The target is an HTH LytTR-type domain-containing protein.

Target sequence: MIPIVNSQGSIMVVNISDIISISLLKGEIEIRTRTRRGRPLRSLNEYEQYLFPLGFEKASKSEIVNTNQIWRFCEQNQTLYFDKNRKIKGIKVSRRNQRNFKAL

Starting nanobody (VHH), numbered sequentially along the chain: QVQLVETGGGLVQPGGSLRLSCTASGFEYRFGVSHWVRQAPGKGLEWLSSITGISGRTSYADSVKGRFTISRDNAKNTLYLQMNSLQPDDTAVYFCARFMRGPEEFLNGYWGQGTQVTVSS

Co-folded model of the target and the binder:
């Protein structure tokens, strides 16, 4: 369970398994689930050692994705999708990381 | 749609070795985290080892550390458990599983049928 603060200042708790991605922009961290967004209350450094063994991986310099949540990697646009109907915003994979997500 | 099938169990003498395999369909081992779990007769589930698909990060329970090795072959979509220095206390049904949380949350994952490992003289 991770406590997060949304844009309205409200504190809520998310399960790690429900996390889709973590965005690292300009030193600021946003955790996204299918229904919630916010900043963690504590430094993410303590969680990184915990998250990567649970199947989180880098998609780019600014994006960490929960690979347990991936439905498909689309090679045509280099994007990870999290549901069949693509209603959840996808995450583009940087060129450096693309080989990790391609089918063999 | 998701299927996990374990093979490689059997009878082995103390000190012996076995290699278990788990072949998956309906998902790809290169995504997510996969586990080996066992259940000894009359006991609860015991988490043994995990591996992440992309980075290959591994972890082990203290009870098997140094004796068991988890690995995967993403091209064959297969998970492995190499078990060395087996002792009678290792007798159990061994399952491969796919779940994200720790051992106390086994109920929210996909599981194979299990393969019996018996260590006896």
């Amino acid at each position: 369970m991770i406590p997060i603060v949304n844009s309205q200042g409200s504190i809520m708790v998310v399960n790690i398994s429900d996390i889709i991605s973590i965005s690292l922009l300009k030193g600021e961290i946003e955790i996204r689930t299918r229904t919630r967004r916010g900043r963690p209350l504590r430094s993410l450094n303590e969680y990184e050692q915990y998250l990567f063994p649970l199947g989180f991986e880098k998609a780019s310099k600014s994006e960490i994705v929960n690979t347990n949540q991936i439905w498909r990697f689309c090679e045509q646009n280099q994007t990870l999708y999290f549901d069949k109907n693509r209603k959840i915003k996808g995450i583009k994979v940087s060129r450096r990381n693309q080989r990790n997500f391609k089918a063999l | 749609q998701v299927q996990l099938v374990e093979t490689g169990g059997g009878l082995v003498q103390p000190g012996g070795s076995l290699r278990l395999s788990c072949t998956a369909s309906g998902f790809e081992y290169r995504f997510g985290v996969s586990h080996w779990v066992r259940q000894a007769p009359g006991k609860g589930l015991e988490w043994l080892s995990s591996i992440t698909g992309i980075s290959g990060r591994t972890s082990y329970a203290d009870s098997v550390k140094g004796r068991f090795t988890i690995s995967r072959d993403n091209a064959k979509n297969t998970l492995y458990l190499q078990m060395n220095s087996l002792q009678p206390d290792d007798t159990a049904v061994y399952f491969c599983a796919r779940f994200m949380r720790g051992p106390e949350e086994f109920l929210n994952g996909y599981w194979g049928q299990g393969t019996q490992v018996t260590v006896s003289s």

All structures and binding effects here are computed rather than measured.

## Mutant 1: position 33

When it comes to V to L at position 33, predicted binding gets worse. The binder's V33, in CDR1, rests against target L54 and hydrogen-bonds through its backbone to target N68. The mutant has no reliable pose to explain the loss, and the starting sequence remains the working design.

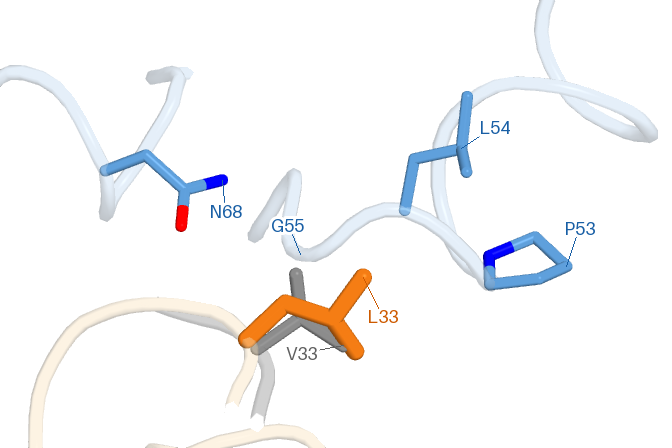
V to L at position 33, with the old side chain gray, the new one orange, and target P53, L54, G55 and N68 blue. In every panel, a dashed line is a polar contact in that particular model; the text counts only contacts that most of the models share.

## Mutant 2: position 31

With F to S at position 31, the modelled association deteriorates sharply. F31 in CDR1 lies against target I70 and F101, and the serine mutant cannot be placed with confidence. A small polar side chain is probably unable to cover this hydrophobic patch.

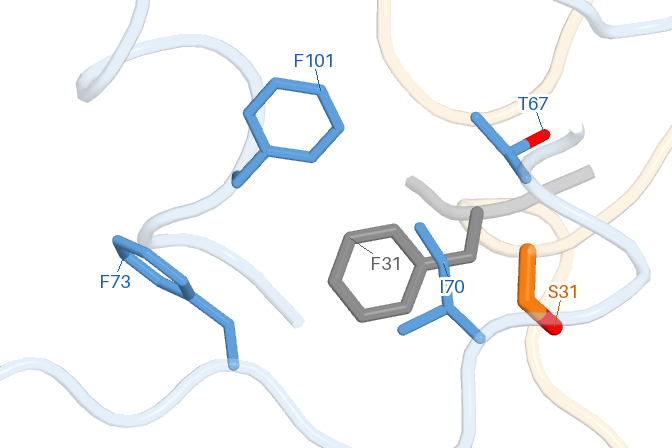
F to S at position 31, with target T67, I70, F73 and F101.

## Mutant 3: position 101

Here the binder carries R to G at position 101, and is predicted to outperform the working design. R101 in CDR3 sits against target S17, whereas glycine only grazes target L54. Elsewhere, binder I54 gains contact with target T67, so removing the long, charged side chain may let the binder settle better. This mutant becomes the working design.

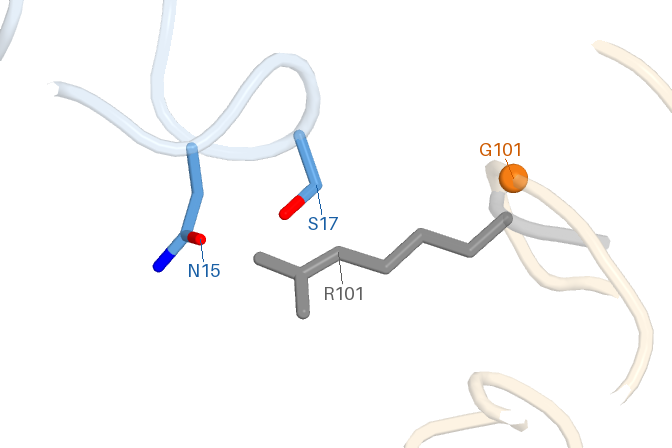
R to G at position 101, with target N15 and S17.

## Mutant 4: positions 30, 52 and 101

The mutant combining R to F at position 30, T to Y at position 52 and G to N at position 101 is predicted to be a far weaker binder. In the working design, R30 hydrogen-bonds to the backbone of target F101 and K102, T52 meets target P53 and G55, and G101 contributes little contact. Phenylalanine cannot make arginine's side-chain hydrogen bonds, but the pose is uncertain and no single mutation can be blamed.

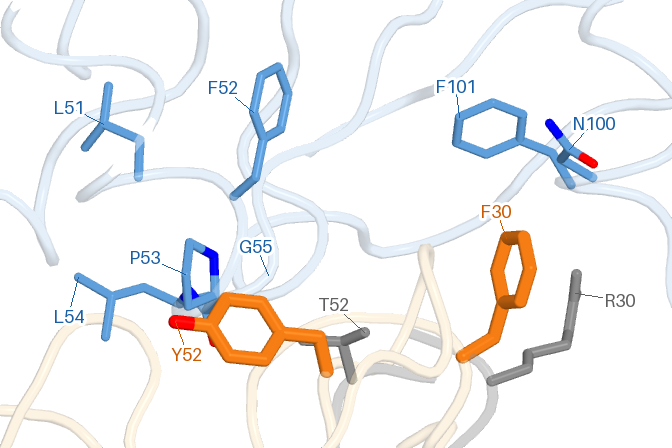
T to Y at position 52 and R to F at position 30, laid onto the earlier pose, near target P53, G55 and F101.

## Mutant 5: position 54

After I to Q at position 54, the computed interface is much less stable. I54 in CDR2 nestles among target E57, T67, N100 and F101. Glutamine yields no dependable pose, perhaps because its amide is costly to bury where a hydrocarbon side chain fits.

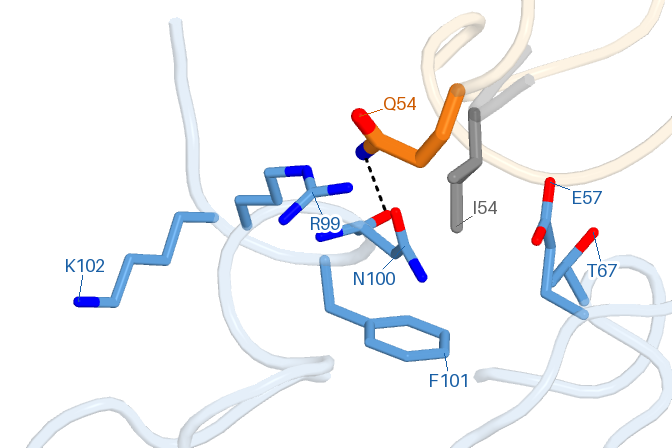
I to Q at position 54, with target E57, T67, N100 and F101.

## Mutant 6: position 55

If the binder acquires S to R at position 55, the complex is expected to be far less stable. S55 in CDR2 hydrogen-bonds to target E57 through both backbone and hydroxyl. Arginine instead lies along E57 and forms a salt bridge, while binder T52 loses target G55 and binder I54 loses target T67. The charge pair apparently cannot make up for serine's close fit.

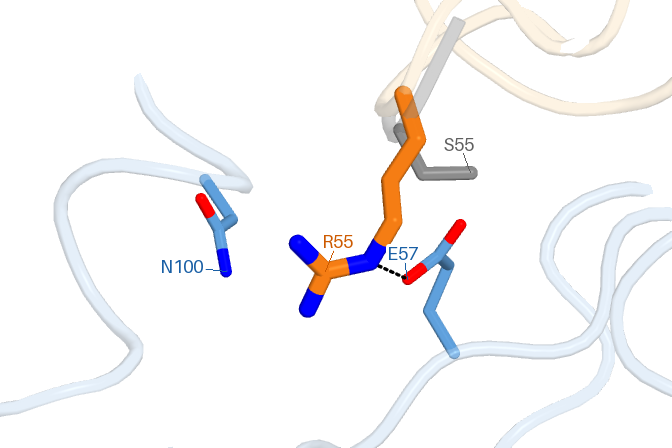
S to R at position 55, with target E57 and N100.

## Mutant 7: position 100

For M to L at position 100, predicted binding gets much worse. In the working design, M100 of CDR3 reaches target I16, S17, F56, N66 and N68. Leucine keeps only S17 and N68, adding a backbone hydrogen bond to S17. The binder also shifts, parting its I54 from target T67 and its S55 backbone from target E57. A branched side chain may fit less easily here than flexible methionine.

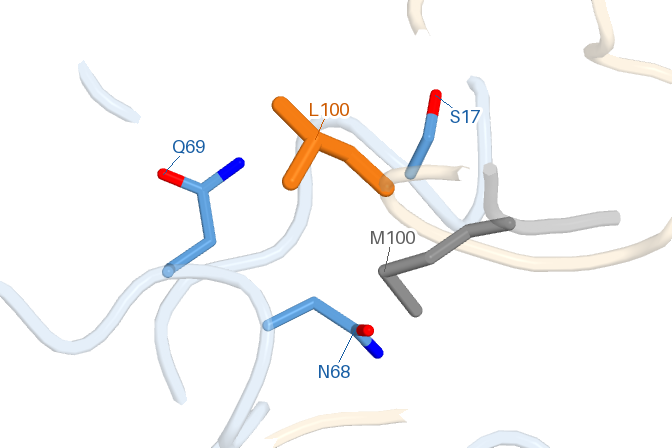
M to L at position 100, with the old binder laid onto the new pose, near target S17, N68 and Q69.

## Mutant 8: positions 32, 54 and 57

With G to I at position 32, I to D at position 54 and R to I at position 57, the modelled association deteriorates greatly. Beforehand, the binder's G32 backbone bonds to target T67, its I54 lies near target F101, and its R57 leans on target F52. No trustworthy pose emerges. Burying a charge at position 54 is a plausible cost, though these mutations are not tested separately.

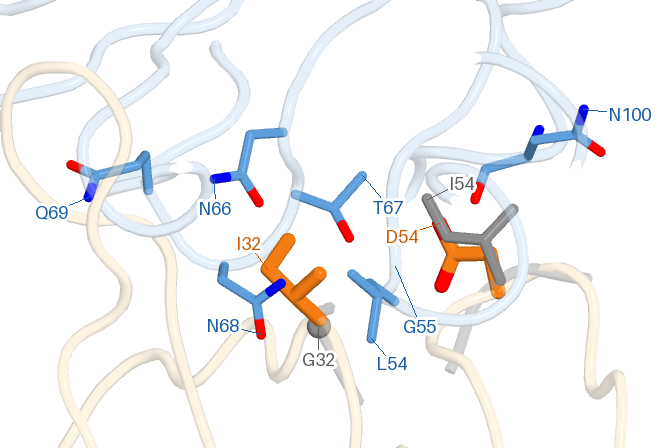
I to D at position 54 and G to I at position 32, laid onto the earlier pose, near target T67, N68 and N100.

## Mutant 9: position 100

Carrying M to D at position 100, the binder is predicted to underperform the working design. Methionine's broad contact shrinks to a light touch on target N68, and binder I54 loses target T67. Aspartate is probably too short and polar for a surface that includes target I16 and F56.

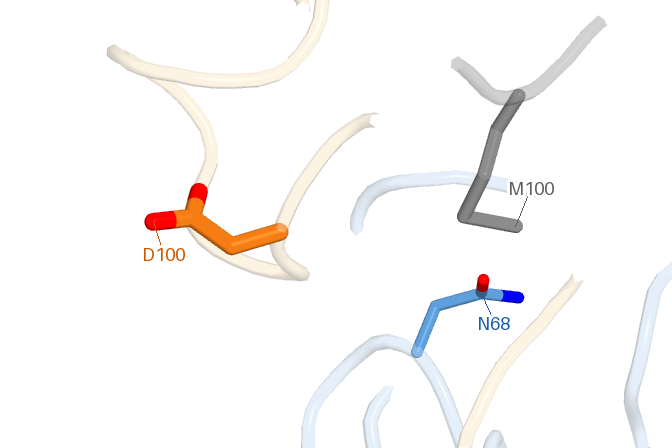
M to D at position 100, with the old binder laid onto the new pose, near target N68.

## Mutant 10: positions 32, 33 and 57

The mutant with G to I at position 32, V to L at position 33 and R to Y at position 57 is computed to bind far more weakly. The original CDR1 residues make backbone hydrogen bonds to target T67 and N68, and R57 in CDR2 contacts target F52. With the mutant's placement uncertain, the contacts cannot say which change matters.

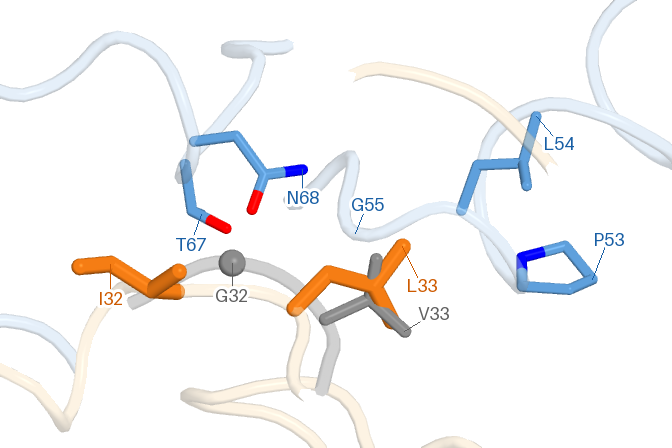
V to L at position 33 and G to I at position 32, with target L54, T67 and N68.

## Mutant 11: position 52

After T to F at position 52, the modelled interface is less stable. Like threonine, phenylalanine at this CDR2 site touches target P53 and G55, and binder E105 gains a hydrogen bond to target S17. However, binder V33 loses target L54, and binder S55 loses its hydrogen bonds to target E57. The ring may hold these neighbours away from the surface.

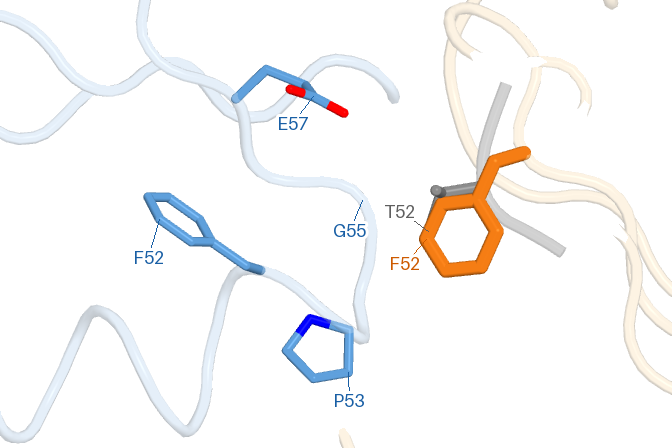
T to F at position 52, with target F52, P53, G55 and E57.

## Mutant 12: position 54

Should the binder acquire I to L at position 54, the complex is expected to be much less stable. Isoleucine's fit against target E57, T67, N100 and F101 gives way to an unresolved pose. Leucine has the same size and similar hydrophobicity, which suggests that the site is sensitive to where the side chain branches.

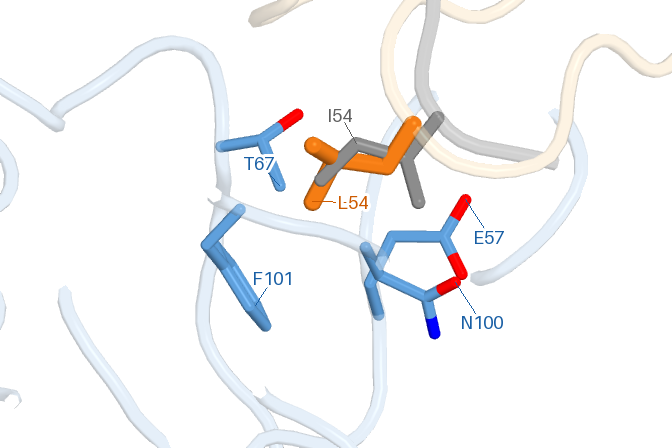
I to L at position 54, with target E57, T67, N100 and F101.

## Mutant 13: position 52

As for T to A at position 52, predicted binding gets far worse. Alanine gives up target P53 and G55 and finds no lasting contact. Binder G32 gains a bond to the backbone of target T67, but binder V33 and S55 again lose their packing on target L54 and hydrogen bonds to target E57, respectively. Small and large replacements disturb the same neighbours, so threonine probably helps position them.

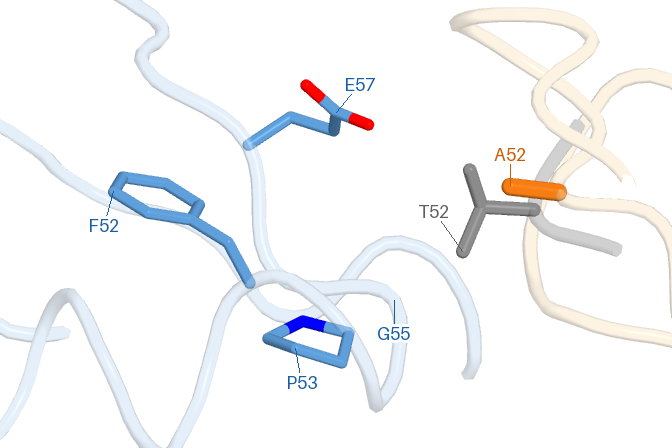
T to A at position 52, with target F52, P53, G55 and E57.

## Mutant 14: position 100

With M to F at position 100, the computed association weakens. The ring retains target I16, S17, F56 and N68, and trades target N66 for L54. Such similar contacts do not readily explain the loss.

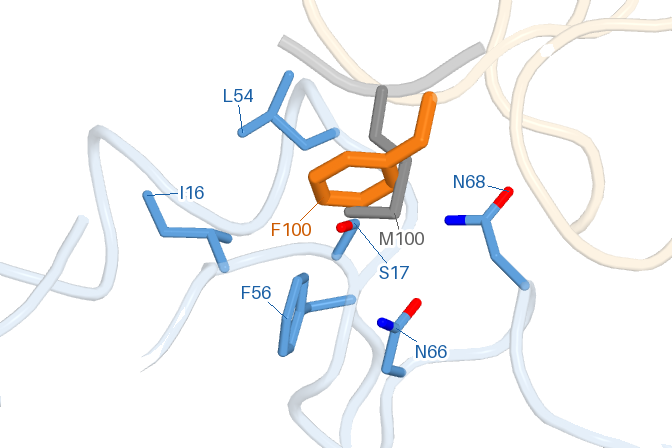
M to F at position 100, with target I16, S17, L54, F56, N66 and N68.

## Mutant 15: position 33

This binder carries V to L at position 33, now alongside G101, and falls far short of the working design in predicted binding. Valine contacts target L54 and N68, while leucine again gives no reliable pose. Glycine at position 101 is evidently not enough to accommodate it.

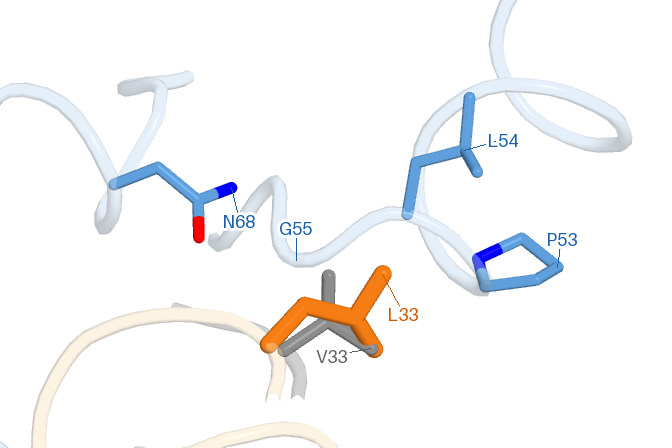
V to L at position 33, with target P53, L54, G55 and N68.

## Mutant 16: position 52

The mutant with T to N at position 52 is predicted to be a weaker binder. Where threonine sits against target P53 and G55, asparagine only brushes G55 and E57. Once more, binder V33 leaves target L54 and binder S55 stops hydrogen-bonding to target E57. Polarity alone seems no substitute for threonine's shape.

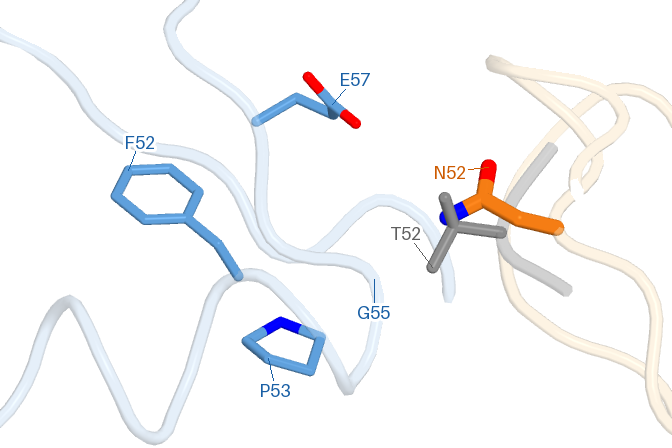
T to N at position 52, with target F52, P53, G55 and E57.

## Mutant 17: position 32

After G to M at position 32, the modelled interface is more stable. Glycine's backbone hydrogen bond to target T67 gives way to methionine lying against target N68. Nearby in CDR1, E28 gains contact with target W71 and a salt bridge to target R72, and Y29 meets target I70. Binder V33, T52 and I54 lose touch with target L54, P53 and T67, respectively, but the wider reach of CDR1 seems to outweigh this. The mutant becomes the working design.

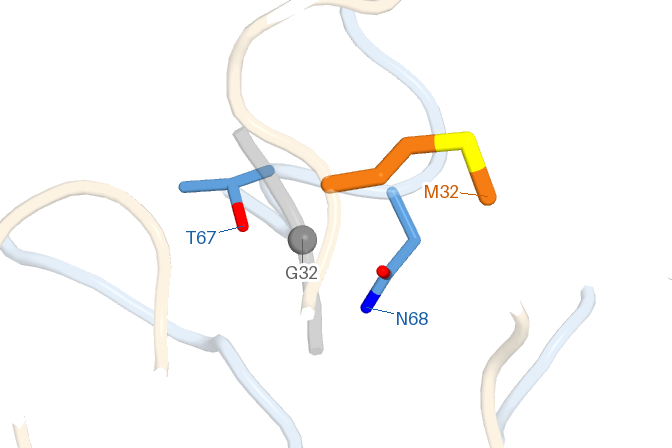
G to M at position 32, with target T67 and N68.

## Mutant 18: position 100

If the binder now acquires M to P at position 100, the complex is expected to be less stable. Methionine here touches target I16, S17, L54 and N68, while proline reaches only S17 and N68. Losing the hydrophobic partners may be the cost in this setting, and the working design keeps M100.

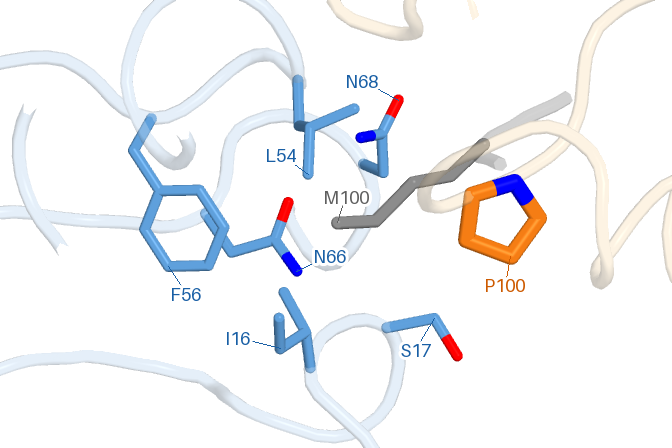
M to P at position 100, with target I16, S17, L54 and N68.

## Mutant 19: positions 29, 33 and 100

When it comes to Y to F at position 29, V to L at position 33 and M to P at position 100 together, predicted binding gets better. Binder Y29 touches target I70 and W71 and bonds backbone to backbone with W71; F29 has no persistent contact, and binder E28 also loses W71. Binder L33 keeps the backbone bond to target N68 and reaches target L54, P100 again touches only target S17 and N68, and binder T52 regains target P53.

L33 and P100 each lower predicted binding when introduced alone, although L33 is never tried alone beside M32. Leucine may fill room near target L54 that M100 vacates, but no single mutation can take the credit. All three are carried forward.

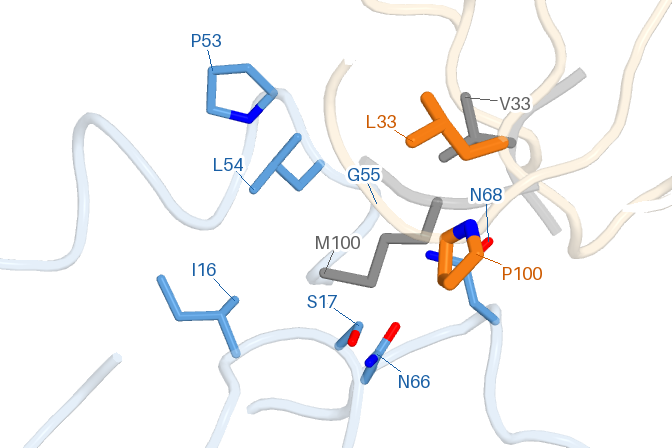
M to P at position 100 and V to L at position 33, with target S17, P53, L54 and N68.

## The resulting design

Mutant 19 is the best overall and is predicted to bind far better than the start, with a confidently modelled interface. It differs from the start in carrying F29, M32, L33, P100 and G101.

Final sequence: QVQLVETGGGLVQPGGSLRLSCTASGFEFRFMLSHWVRQAPGKGLEWLSSITGISGRTSYADSVKGRFTISRDNAKNTLYLQMNSLQPDDTAVYFCARFPGGPEEFLNGYWGQGTQVTVSS

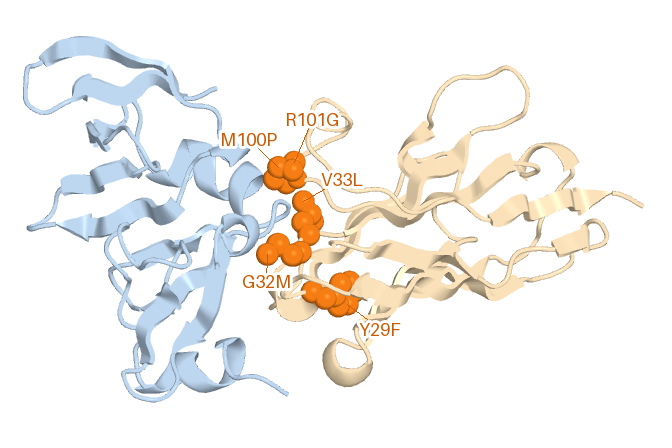
The whole final complex, with the target pale blue, the binder pale orange and the side chains that differ from the start as orange spheres.

## What this target wants

The predictions favor an interface carried mainly by CDR1 and CDR2. In CDR1, they favor aromatic F31 against target I70 and F101, and methionine over glycine at position 32, against target N68. Around these, binder E28 pairs with target R72, binder R30 bonds to the backbone of target F101, and a hydrophobic residue at position 33 covers target L54 while its backbone bonds to target N68.

In CDR2, they favor precise shapes: T52 against target P53 and G55, I54 among target E57, T67, N100 and F101, and small S55 hydrogen-bonding to target E57. In CDR3, glycine is preferred to arginine at position 101. Methionine beats every lone replacement tried at position 100, and proline is favored only together with F29 and L33 in the design carrying M32.

The predictions argue against a small polar residue at position 31, polar residues or even leucine at 54, the larger, smaller and amide replacements tried at 52, and arginine at 55 despite its salt bridge. They also suggest judging positions 33 and 100 together, since mutations that are costly alone can belong to a favorable combination.